# Side-chain preferences of a helical minibinder against UBC9

The site considered here on the SUMO-conjugating enzyme UBC9 poses a problem of mixed chemistry. Nonpolar patches lie among charged side chains and exposed backbone groups, spread over helices, strands and loops. A binder has to cover the nonpolar surface while providing partners for the polar groups it shields from water. All structures and binding effects described here are inferred by computation, not observed in experiments.

Target sequence: MSGIAIRRLYEERKAWRKDHPYGFVARPVKNSDGSIDLLTWECAVPGKKGTLWEGGLYKLRMLFQDDYPATPPNCQFVPPLFHPNVYRSGTIALSLLDENQGWRAATTIKQILLSIQELLNEPNVTNPVQTEVFAMYSRNPLEYEKLVRAQAKANALY

Starting minibinder, 70 residues: GLDDLTRGQQEALLRARMDRARVPQDEQEVAIKYLDQEGPHIAFDFMFTLIGNMENNRRNGSEWRRAAFN

Structure prediction before any mutation:
Amino acid sequence: MSGIAIRRLYEERKAWRKDHPYGFVARPVKNSDGSIDLLTWECAVPGKKGTLWEGGLYKLRMLFQDDYPATPPNCQFVPPLFHPNVYRSGTIALSLLDENQGWRAATTIKQILLSIQELLNEPNVTNPVQTEVFAMYSRNPLEYEKLVRAQAKANALY
Amino acid sequence: GLDDLTRGQQEALLRARMDRARVPQDEQEVAIKYLDQEGPHIAFDFMFTLIGNMENNRRNGSEWRRAAFN
Repeated sequence: MSGIAIRRLYEERKAWRKDHPYGFVARPVKNSDGSIDLLTWECAVPGKKGTLWEGGLYKLRMLFQDDYPATPPNCQFVPPLFHPNVYRSGTIALSLLDENQGWRAATTIKQILLSIQELLNEPNVTNPVQTEVFAMYSRNPLEYEKLVRAQAKANALY
Repeated sequence: GLDDLTRGQQEALLRARMDRARVPQDEQEVAIKYLDQEGPHIAFDFMFTLIGNMENNRRNGSEWRRAAFN
């Protein structure tokens, strides 16, 4: 029996392989037996050009439930990033990823990854989930800048 | 725990772990500044986050670079 989530994710994989933003990675993981797990994706988002995040490639996992696209994937930086809208677990807080707020069934993996790239340099000041980092972002921007530069170096492609 | 250590002991632990992981000195100073501004739990959390990213990138970075640009 095929599920709605599996059919949708198969189509998204085909669409991504045909056309995706340069520098982004999105692919289902392989199980130990070599088969594809369409419910778990490994992804990477490049830091946007012209921002302090530029030069880094930030890795994340997407975990889809059986009722996708009715519910959003759980998106988690692996390893975690130090960012106002990223939980200590690495889980990314975005209204687009909240089924009770901005999630829509038509939202694609491409749209999610582009939104995560934007979030990196444009923290959502109305929903901070890592309060200490947010306090630094708000009240000590020069130190926040150093924190971002350190993480960009730690994730540098060069 | 960390709260039982002196400020000097906390700094010594931070620097030892960051040296072992080869964190650049300028980035170590960021973590030390956090120790003074935010306390030991945040400073150590930042250190572990940074080191985790560095070690993952050292281990897996070339594969990710190929996936992203090839």

The binder meets the target through its second and third helices. Each variant is made from, and ranked against, the best design so far, called the working design. Edits always refer to binder residues.

## 1. Met54Leu

Binder Met54, in helix 3, rests against target Ala154. Met54Leu is predicted to be a large regression from the working design and is set aside. The variant cannot be placed reliably on the target. Leucine is also nonpolar, so the difficulty may lie in exchanging a slender, flexible chain for a branched one.

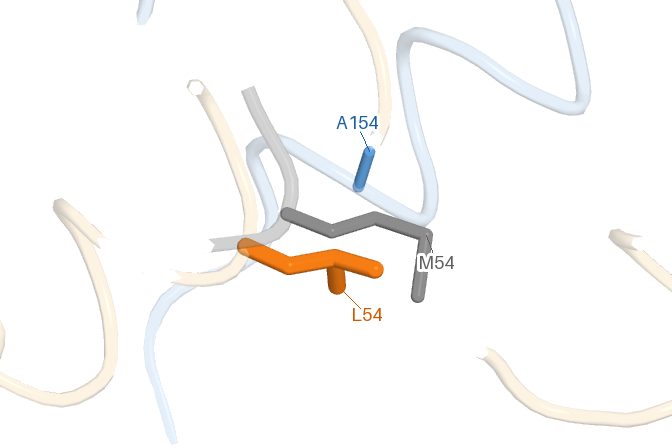
Met54Leu beside target Ala154, with the old side chain in gray, the new one in orange and the target in blue. These views use one predicted model apiece and draw its polar contacts as dashes; a bond that most other predictions lack is treated as absent in the text.

## 2. Glu27Leu

Binder Glu27, in helix 2, lies against target Ala150. With Glu27Leu, binding is expected to increase, and the variant becomes the working design. Leucine touches both Ala150 and Lys153 of the target, while binder Asp45 gains contact with target Phe82. A methyl group and the hydrocarbon stem of a lysine probably suit leucine better than a carboxylate, which is costly to desolvate.

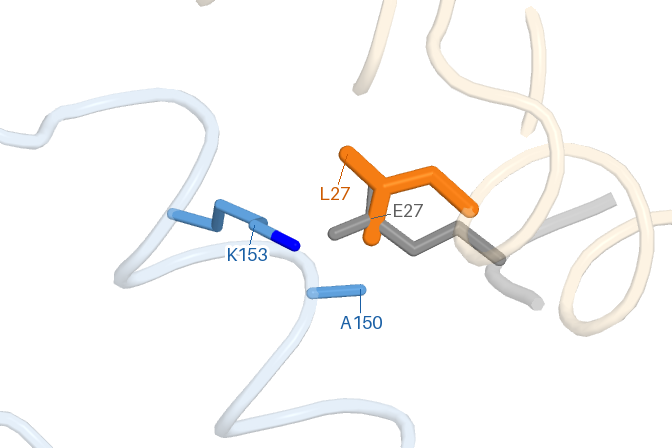
Glu27Leu with target Ala150 and Lys153.

## 3. Ala68Thr

Binder Ala68, near the end of helix 3, sits against target Gly23, and their backbones share a hydrogen bond. Once Ala68Thr is introduced, the design becomes a much weaker predicted binder, so alanine stays. No dependable bound arrangement emerges. So close an approach between backbones may leave no room for threonine, whose β-branch is also unfavorable in helices.

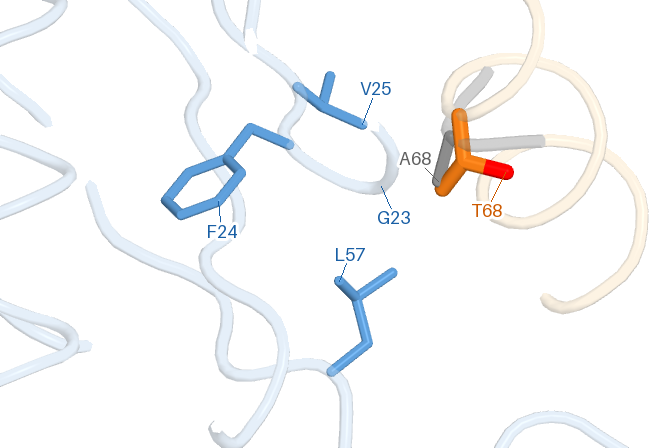
Ala68Thr with target Gly23, Phe24, Val25 and Leu57.

## 4. Phe46Trp

In helix 3, binder Phe46 spans target Phe82, in a loop, and Leu147, in a helix. Phe46Trp is computed to be a major step back and is not kept. Tryptophan still meets Phe82 but trades Leu147 for target Arg88, and binder Asp45 loses its contact with Phe82. The larger ring apparently cannot settle between the two nonpolar partners.

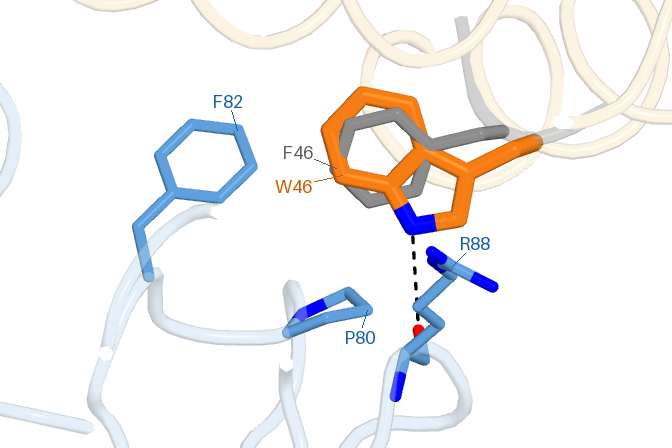
Phe46Trp with target Pro80, Phe82 and Arg88, the old binder superimposed on the new pose.

## 5. Phe69Gly

Binder Phe69, at the end of helix 3, contacts target loop residues Tyr22, Gly23 and Leu157. For Phe69Gly, binding is expected to fall sharply, and phenylalanine is retained. The modelled complex is too uncertain to assign contacts. Glycine removes a ring that links two target loops, and it may also fray the helix.

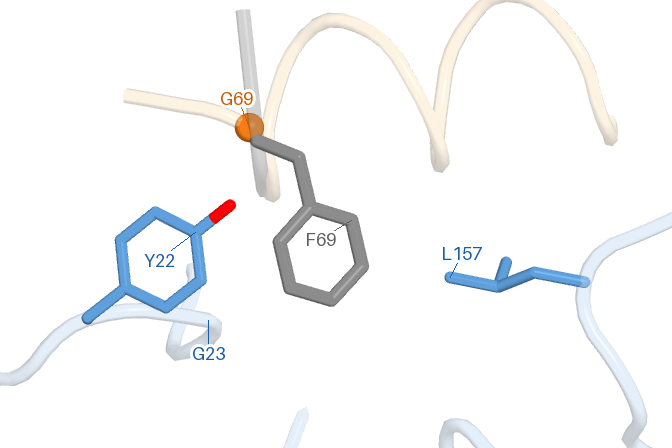
Phe69Gly with target Tyr22, Gly23 and Leu157.

## 6. Ala68Lys

This edit places a long, cationic chain where binder Ala68 touches target Gly23 and bonds to its backbone. Ala68Lys makes the binder far weaker in prediction and is dropped. No credible pose results. Lysine is comfortable in helices, so limited space is the simplest explanation for both this edit and Ala68Thr.

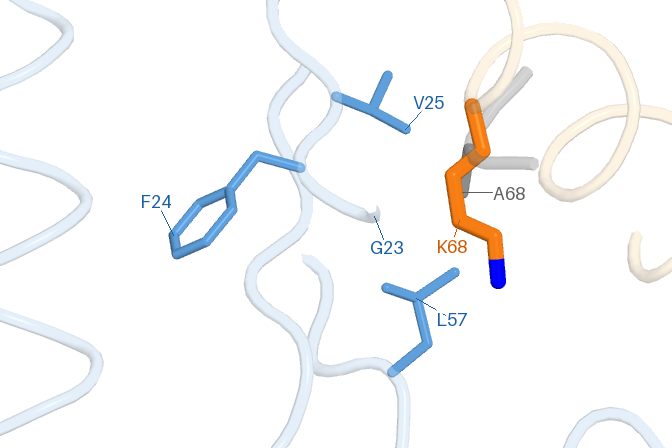
Ala68Lys with target Gly23, Phe24, Val25 and Leu57.

## 7. Lys33Tyr

Binder Lys33, in helix 2, forms a salt bridge with target Glu143 but lies near the like charge of target Lys146. Lys33Tyr ranks as a large predicted regression and is not adopted.

Tyrosine contacts target Met136, Asn140 and Glu143 and hydrogen-bonds to Asn140. Elsewhere, binder Glu38 approaches the like-charged target Glu132, binder Leu50 leaves target Ala150, and binder Asn53 loses its bond to the backbone of target Pro80. Accommodating the ring may disturb more of the interface than its own contacts repay.

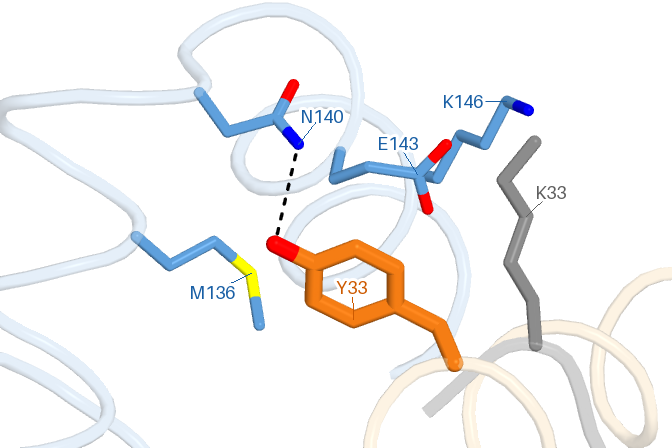
Lys33Tyr with target Met136, Asn140, Glu143 and Lys146.

## 8. Arg65Leu + Phe69His

Late in helix 3, binder Arg65 and Phe69 both touch target Leu157, and Phe69 also covers target Tyr22 and Gly23. With Arg65Leu + Phe69His, binding is expected to decrease greatly, and neither edit is kept. Leucine preserves the Leu157 contact, whereas histidine reaches only Tyr22. Poorer coverage by the smaller, more polar ring is a plausible cause, although the two edits are not separated.

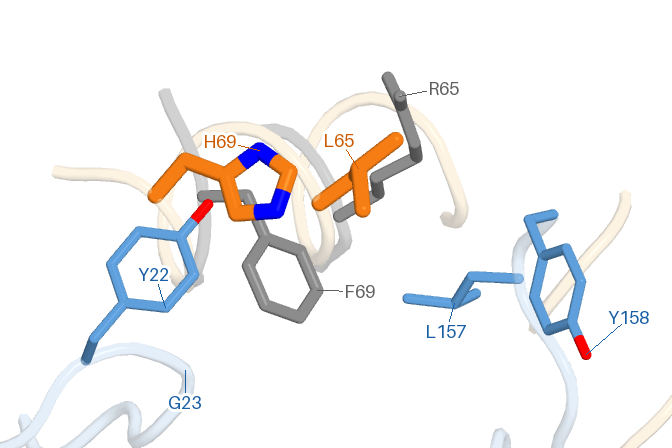
Arg65Leu + Phe69His with target Tyr22, Gly23, Leu157 and Tyr158.

## 9. Asn53Gln + Ala67Gly

Binder Asn53, midway along helix 3, touches target Pro79 and hydrogen-bonds to target Asn155 and the Pro80 backbone. Binder Ala67 rests on target Val25, in a strand. Once both edits are introduced, the binder is modelled as much weaker, and the working design stands.

Glutamine keeps both hydrogen bonds and adds one to target Gln151, but glycine makes no lasting contact. Binder Leu27, Asp45 and Leu50 each lose some packing. The missing methyl group and a looser helix could outweigh the added bond, though the pair does not establish this.

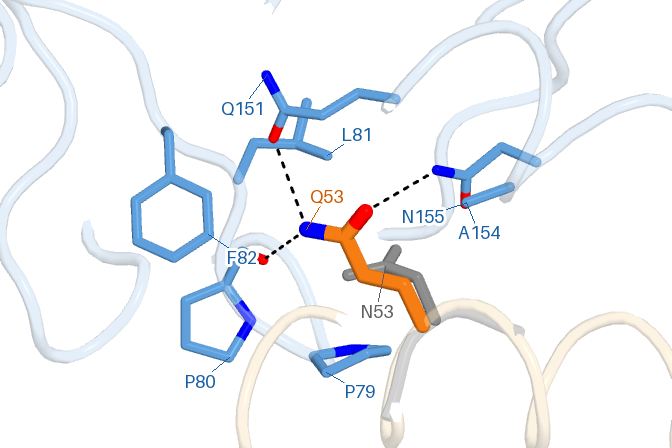
Asn53Gln with target Pro79, Pro80, Gln151, Asn155 and neighboring residues.

## 10. Ala67Gly + Phe69Glu

Binder Ala67 covers target Val25, and binder Phe69 covers target Tyr22, Gly23 and Leu157. Ala67Gly + Phe69Glu is a severe predicted regression, and both edits are discarded. The binder's position becomes uncertain. Removing nonpolar surface at both sites while bringing a charge to this patch probably loosens the helix end, with each edit's share unknown.

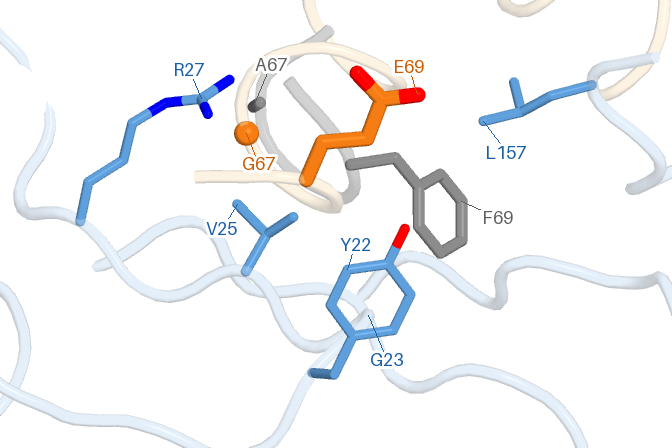
Ala67Gly + Phe69Glu with target Tyr22, Gly23, Val25, Arg27 and Leu157.

## 11. Arg65Trp

Binder Arg65 leans on target Leu157 and has no salt bridge to the target. For the Arg65Trp variant, binding is expected to drop far below that of the working design, so arginine remains. There is no trustworthy pose from which to read a cause. One possibility is that a rigid indole crowds the packing of neighboring binder Trp64 and Phe69.

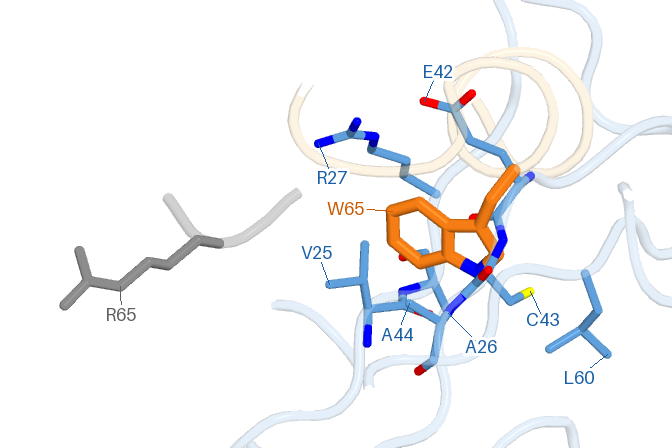
Arg65Trp superimposed on the earlier design's pose, with target Val25, Ala26, Arg27, Glu42, Cys43, Ala44 and Leu60.

## 12. Asp45Gln + Trp64Gln

In helix 3, binder Asp45 touches target Phe82 and pairs with target Arg88. Binder Trp64 lies across target strand residues Val25, Glu42, Cys43, Ala44 and Lys59. Asp45Gln + Trp64Gln gives a far weaker predicted binder and is not carried forward. No well-defined complex is obtained. The edits remove both a complementary charge and a broad aromatic face, and either loss could be responsible.

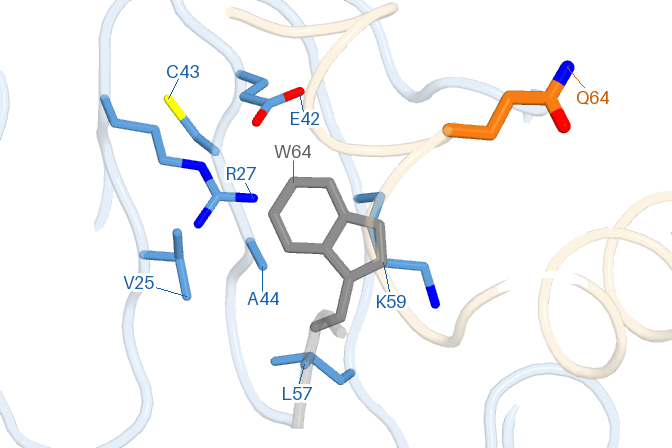
Trp64Gln superimposed on the earlier design's pose, with target Val25, Arg27, Glu42, Cys43, Ala44, Leu57 and Lys59.

## 13. Trp64Val

Here binder Trp64, which covers the target strands around Val25 and Ala44, is changed alone. Trp64Val is computed to be a large regression, and tryptophan stays. This variant also lacks a reliable placement. Nonpolar character alone appears insufficient, since valine, like glutamine, cannot supply the wide, flat surface of an indole.

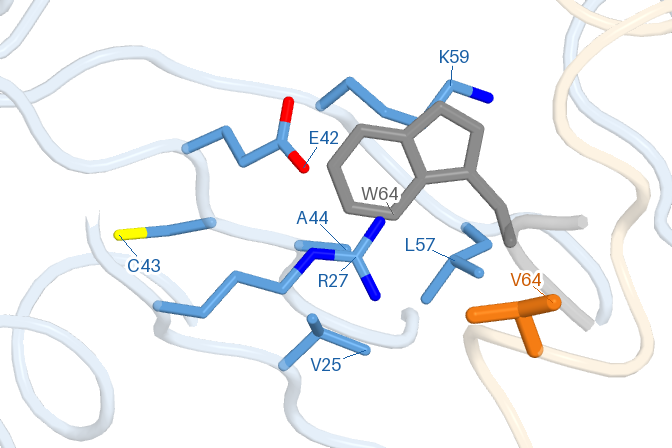
Trp64Val superimposed on the earlier design's pose, with target Val25, Arg27, Glu42, Cys43, Ala44, Leu57 and Lys59.

## 14. Met54Phe

An aromatic ring replaces binder Met54 at its contact with target Ala154. With Met54Phe, binding is expected to decrease steeply, and the edit is left out. Phenylalanine still touches Ala154, while contacts elsewhere are both gained and lost, so they do not clearly explain the result. Taken with Met54Leu, it suggests a preference for methionine's unbranched, adaptable shape.

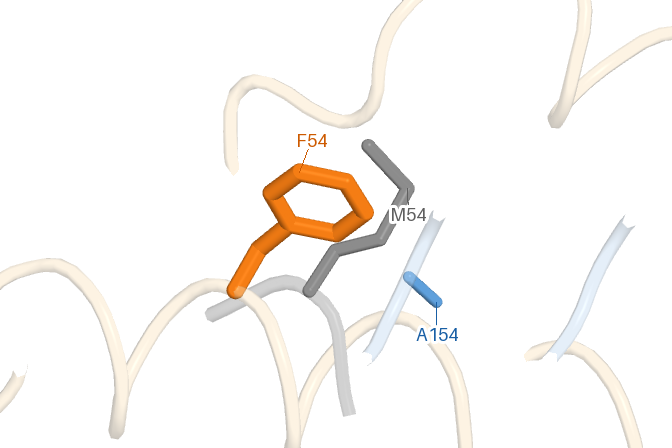
Met54Phe with target Ala154.

## 15. Leu27Phe + Leu50Ile

Binder Leu27 and Leu50 converge on target Ala150 from helices 2 and 3. Once Leu27Phe + Leu50Ile is introduced, the binder is predicted to be much weaker, and both leucines are retained. Phenylalanine keeps Ala150 but exchanges target Lys153 for Ala154, and isoleucine also moves to Ala154. Binder Asn53 loses its bond to the target Pro80 backbone. Added bulk, altered branching or both may change how the helices sit.

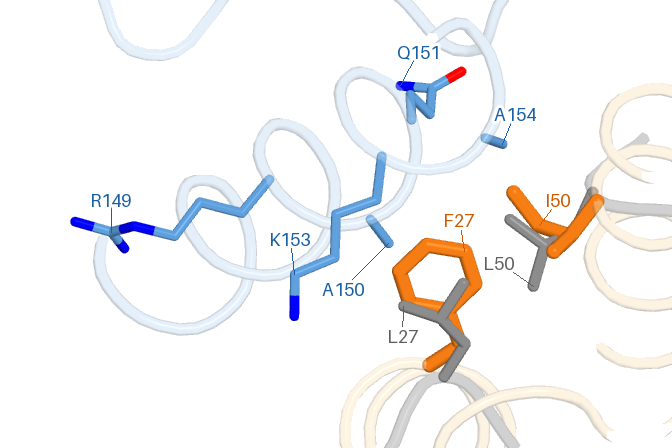
Leu27Phe + Leu50Ile with target Arg149, Ala150, Gln151, Lys153 and Ala154.

## 16. Lys33Ser + Asn53Gln

Binder Lys33 pairs with target Glu143 close to target Lys146, while binder Asn53 bonds to target Asn155 and the Pro80 backbone. Lys33Ser + Asn53Gln is a predicted improvement, and both edits enter the working design.

Serine only grazes Glu143 and Lys146, giving up the salt bridge along with the charge repulsion. Glutamine preserves asparagine's hydrogen bonds and also packs against and bonds to target Gln151. Binder Phe46 gains target Ala150, and binder Leu50 gains target Ala154. Either edit could supply the benefit. Because glutamine is acceptable here, Ala67Gly becomes the likelier liability in design 9.

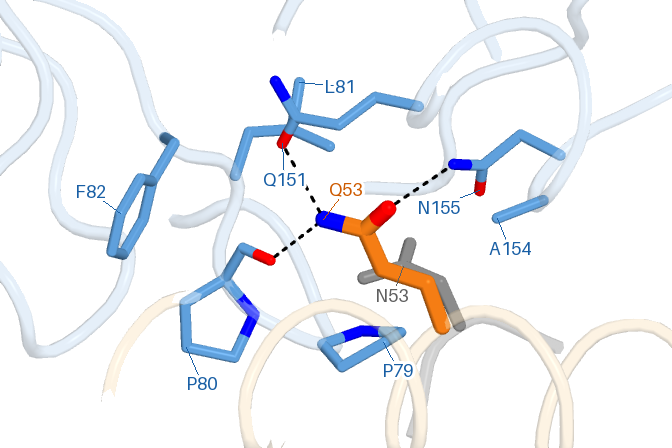
Asn53Gln with target Pro79, Pro80, Leu81, Phe82, Gln151, Ala154 and Asn155.

## 17. Tyr34Ala

Binder Tyr34, in helix 2, contacts target Met136, Glu143 and Leu147 and hydrogen-bonds to the backbone of the latter two. With Tyr34Ala, binding is expected to increase, and this variant becomes the working design.

Alanine makes only a hydrogen bond from its backbone to Glu143. However, binder Val30 gains packing against target Lys146, Leu147 and Ala150, while binder Glu63 loses its salt bridge to target Arg27. Removing the ring may let helix 2 settle closer to the target helix.

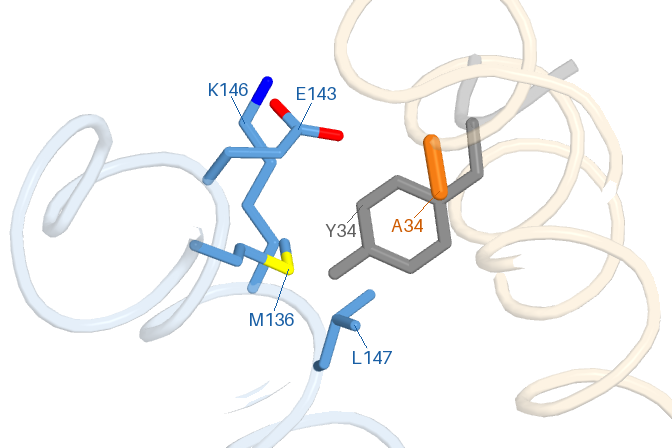
Tyr34Ala with target Met136, Glu143, Lys146 and Leu147.

## 18. Thr49Met + Arg65Asp

In helix 3, binder Thr49 touches target Leu81 and Phe82, and binder Arg65 touches target Leu157. With Thr49Met + Arg65Asp, the binder is predicted to be neither appreciably tighter nor weaker, and the working design is unchanged.

Methionine keeps Phe82 and exchanges Leu81 for target Arg88. Aspartate keeps Leu157 and adds contact with target Tyr158, including a bond to its backbone. A positive charge at binder position 65 seems dispensable, although the two edits could offset each other.

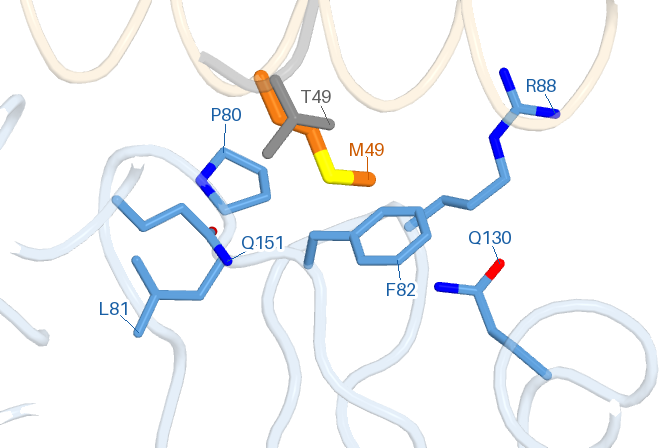
Thr49Met with target Pro80, Leu81, Phe82, Arg88, Gln130 and Gln151.

## What the predictions favor

Design 17 is the best overall. It carries Glu27Leu + Lys33Ser + Tyr34Ala + Asn53Gln and ranks far above the start in predicted binding, with a confidently modelled interface.

Its sequence: GLDDLTRGQQEALLRARMDRARVPQDLQEVAISALDQEGPHIAFDFMFTLIGQMENNRRNGSEWRRAAFN

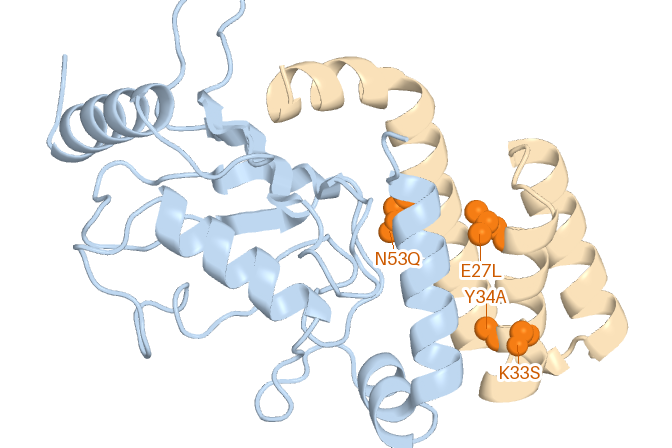
The whole final complex, with the target in pale blue, the binder in pale orange and side chains that differ from the start as orange spheres.

At the end of binder helix 3, the predictions favor large aromatic residues beside small ones. Trp64 covers the target strands, and Phe69 joins target Tyr22 and Gly23 to Leu157. Between them, alanine suits position 68 and probably position 67, where the evidence comes only from paired edits.

In the middle of that helix, shape appears to matter as much as hydrophobicity. The favored set is binder Phe46 between target Phe82 and Leu147, with binder Leu50 and Met54 over the target's Ala150 and Ala154 patch. Polar binder residues border it: Asp45 pairs with target Arg88, and Gln53 bonds to target Gln151, Asn155 and the Pro80 backbone. On binder helix 2, the predictions favor leucine at position 27, alanine at 34 and, in combination with Gln53, serine at 33.

They disfavor shrinking the binder's aromatic residues at 64 and 69, enlarging Ala68 or Phe46, replacing Met54 with leucine or phenylalanine, and adding bulky rings at 33 or 65. UBC9 is predicted to prefer a binder with broad side chains over its strands and adjoining loops, and compact ones wherever the backbones approach closely.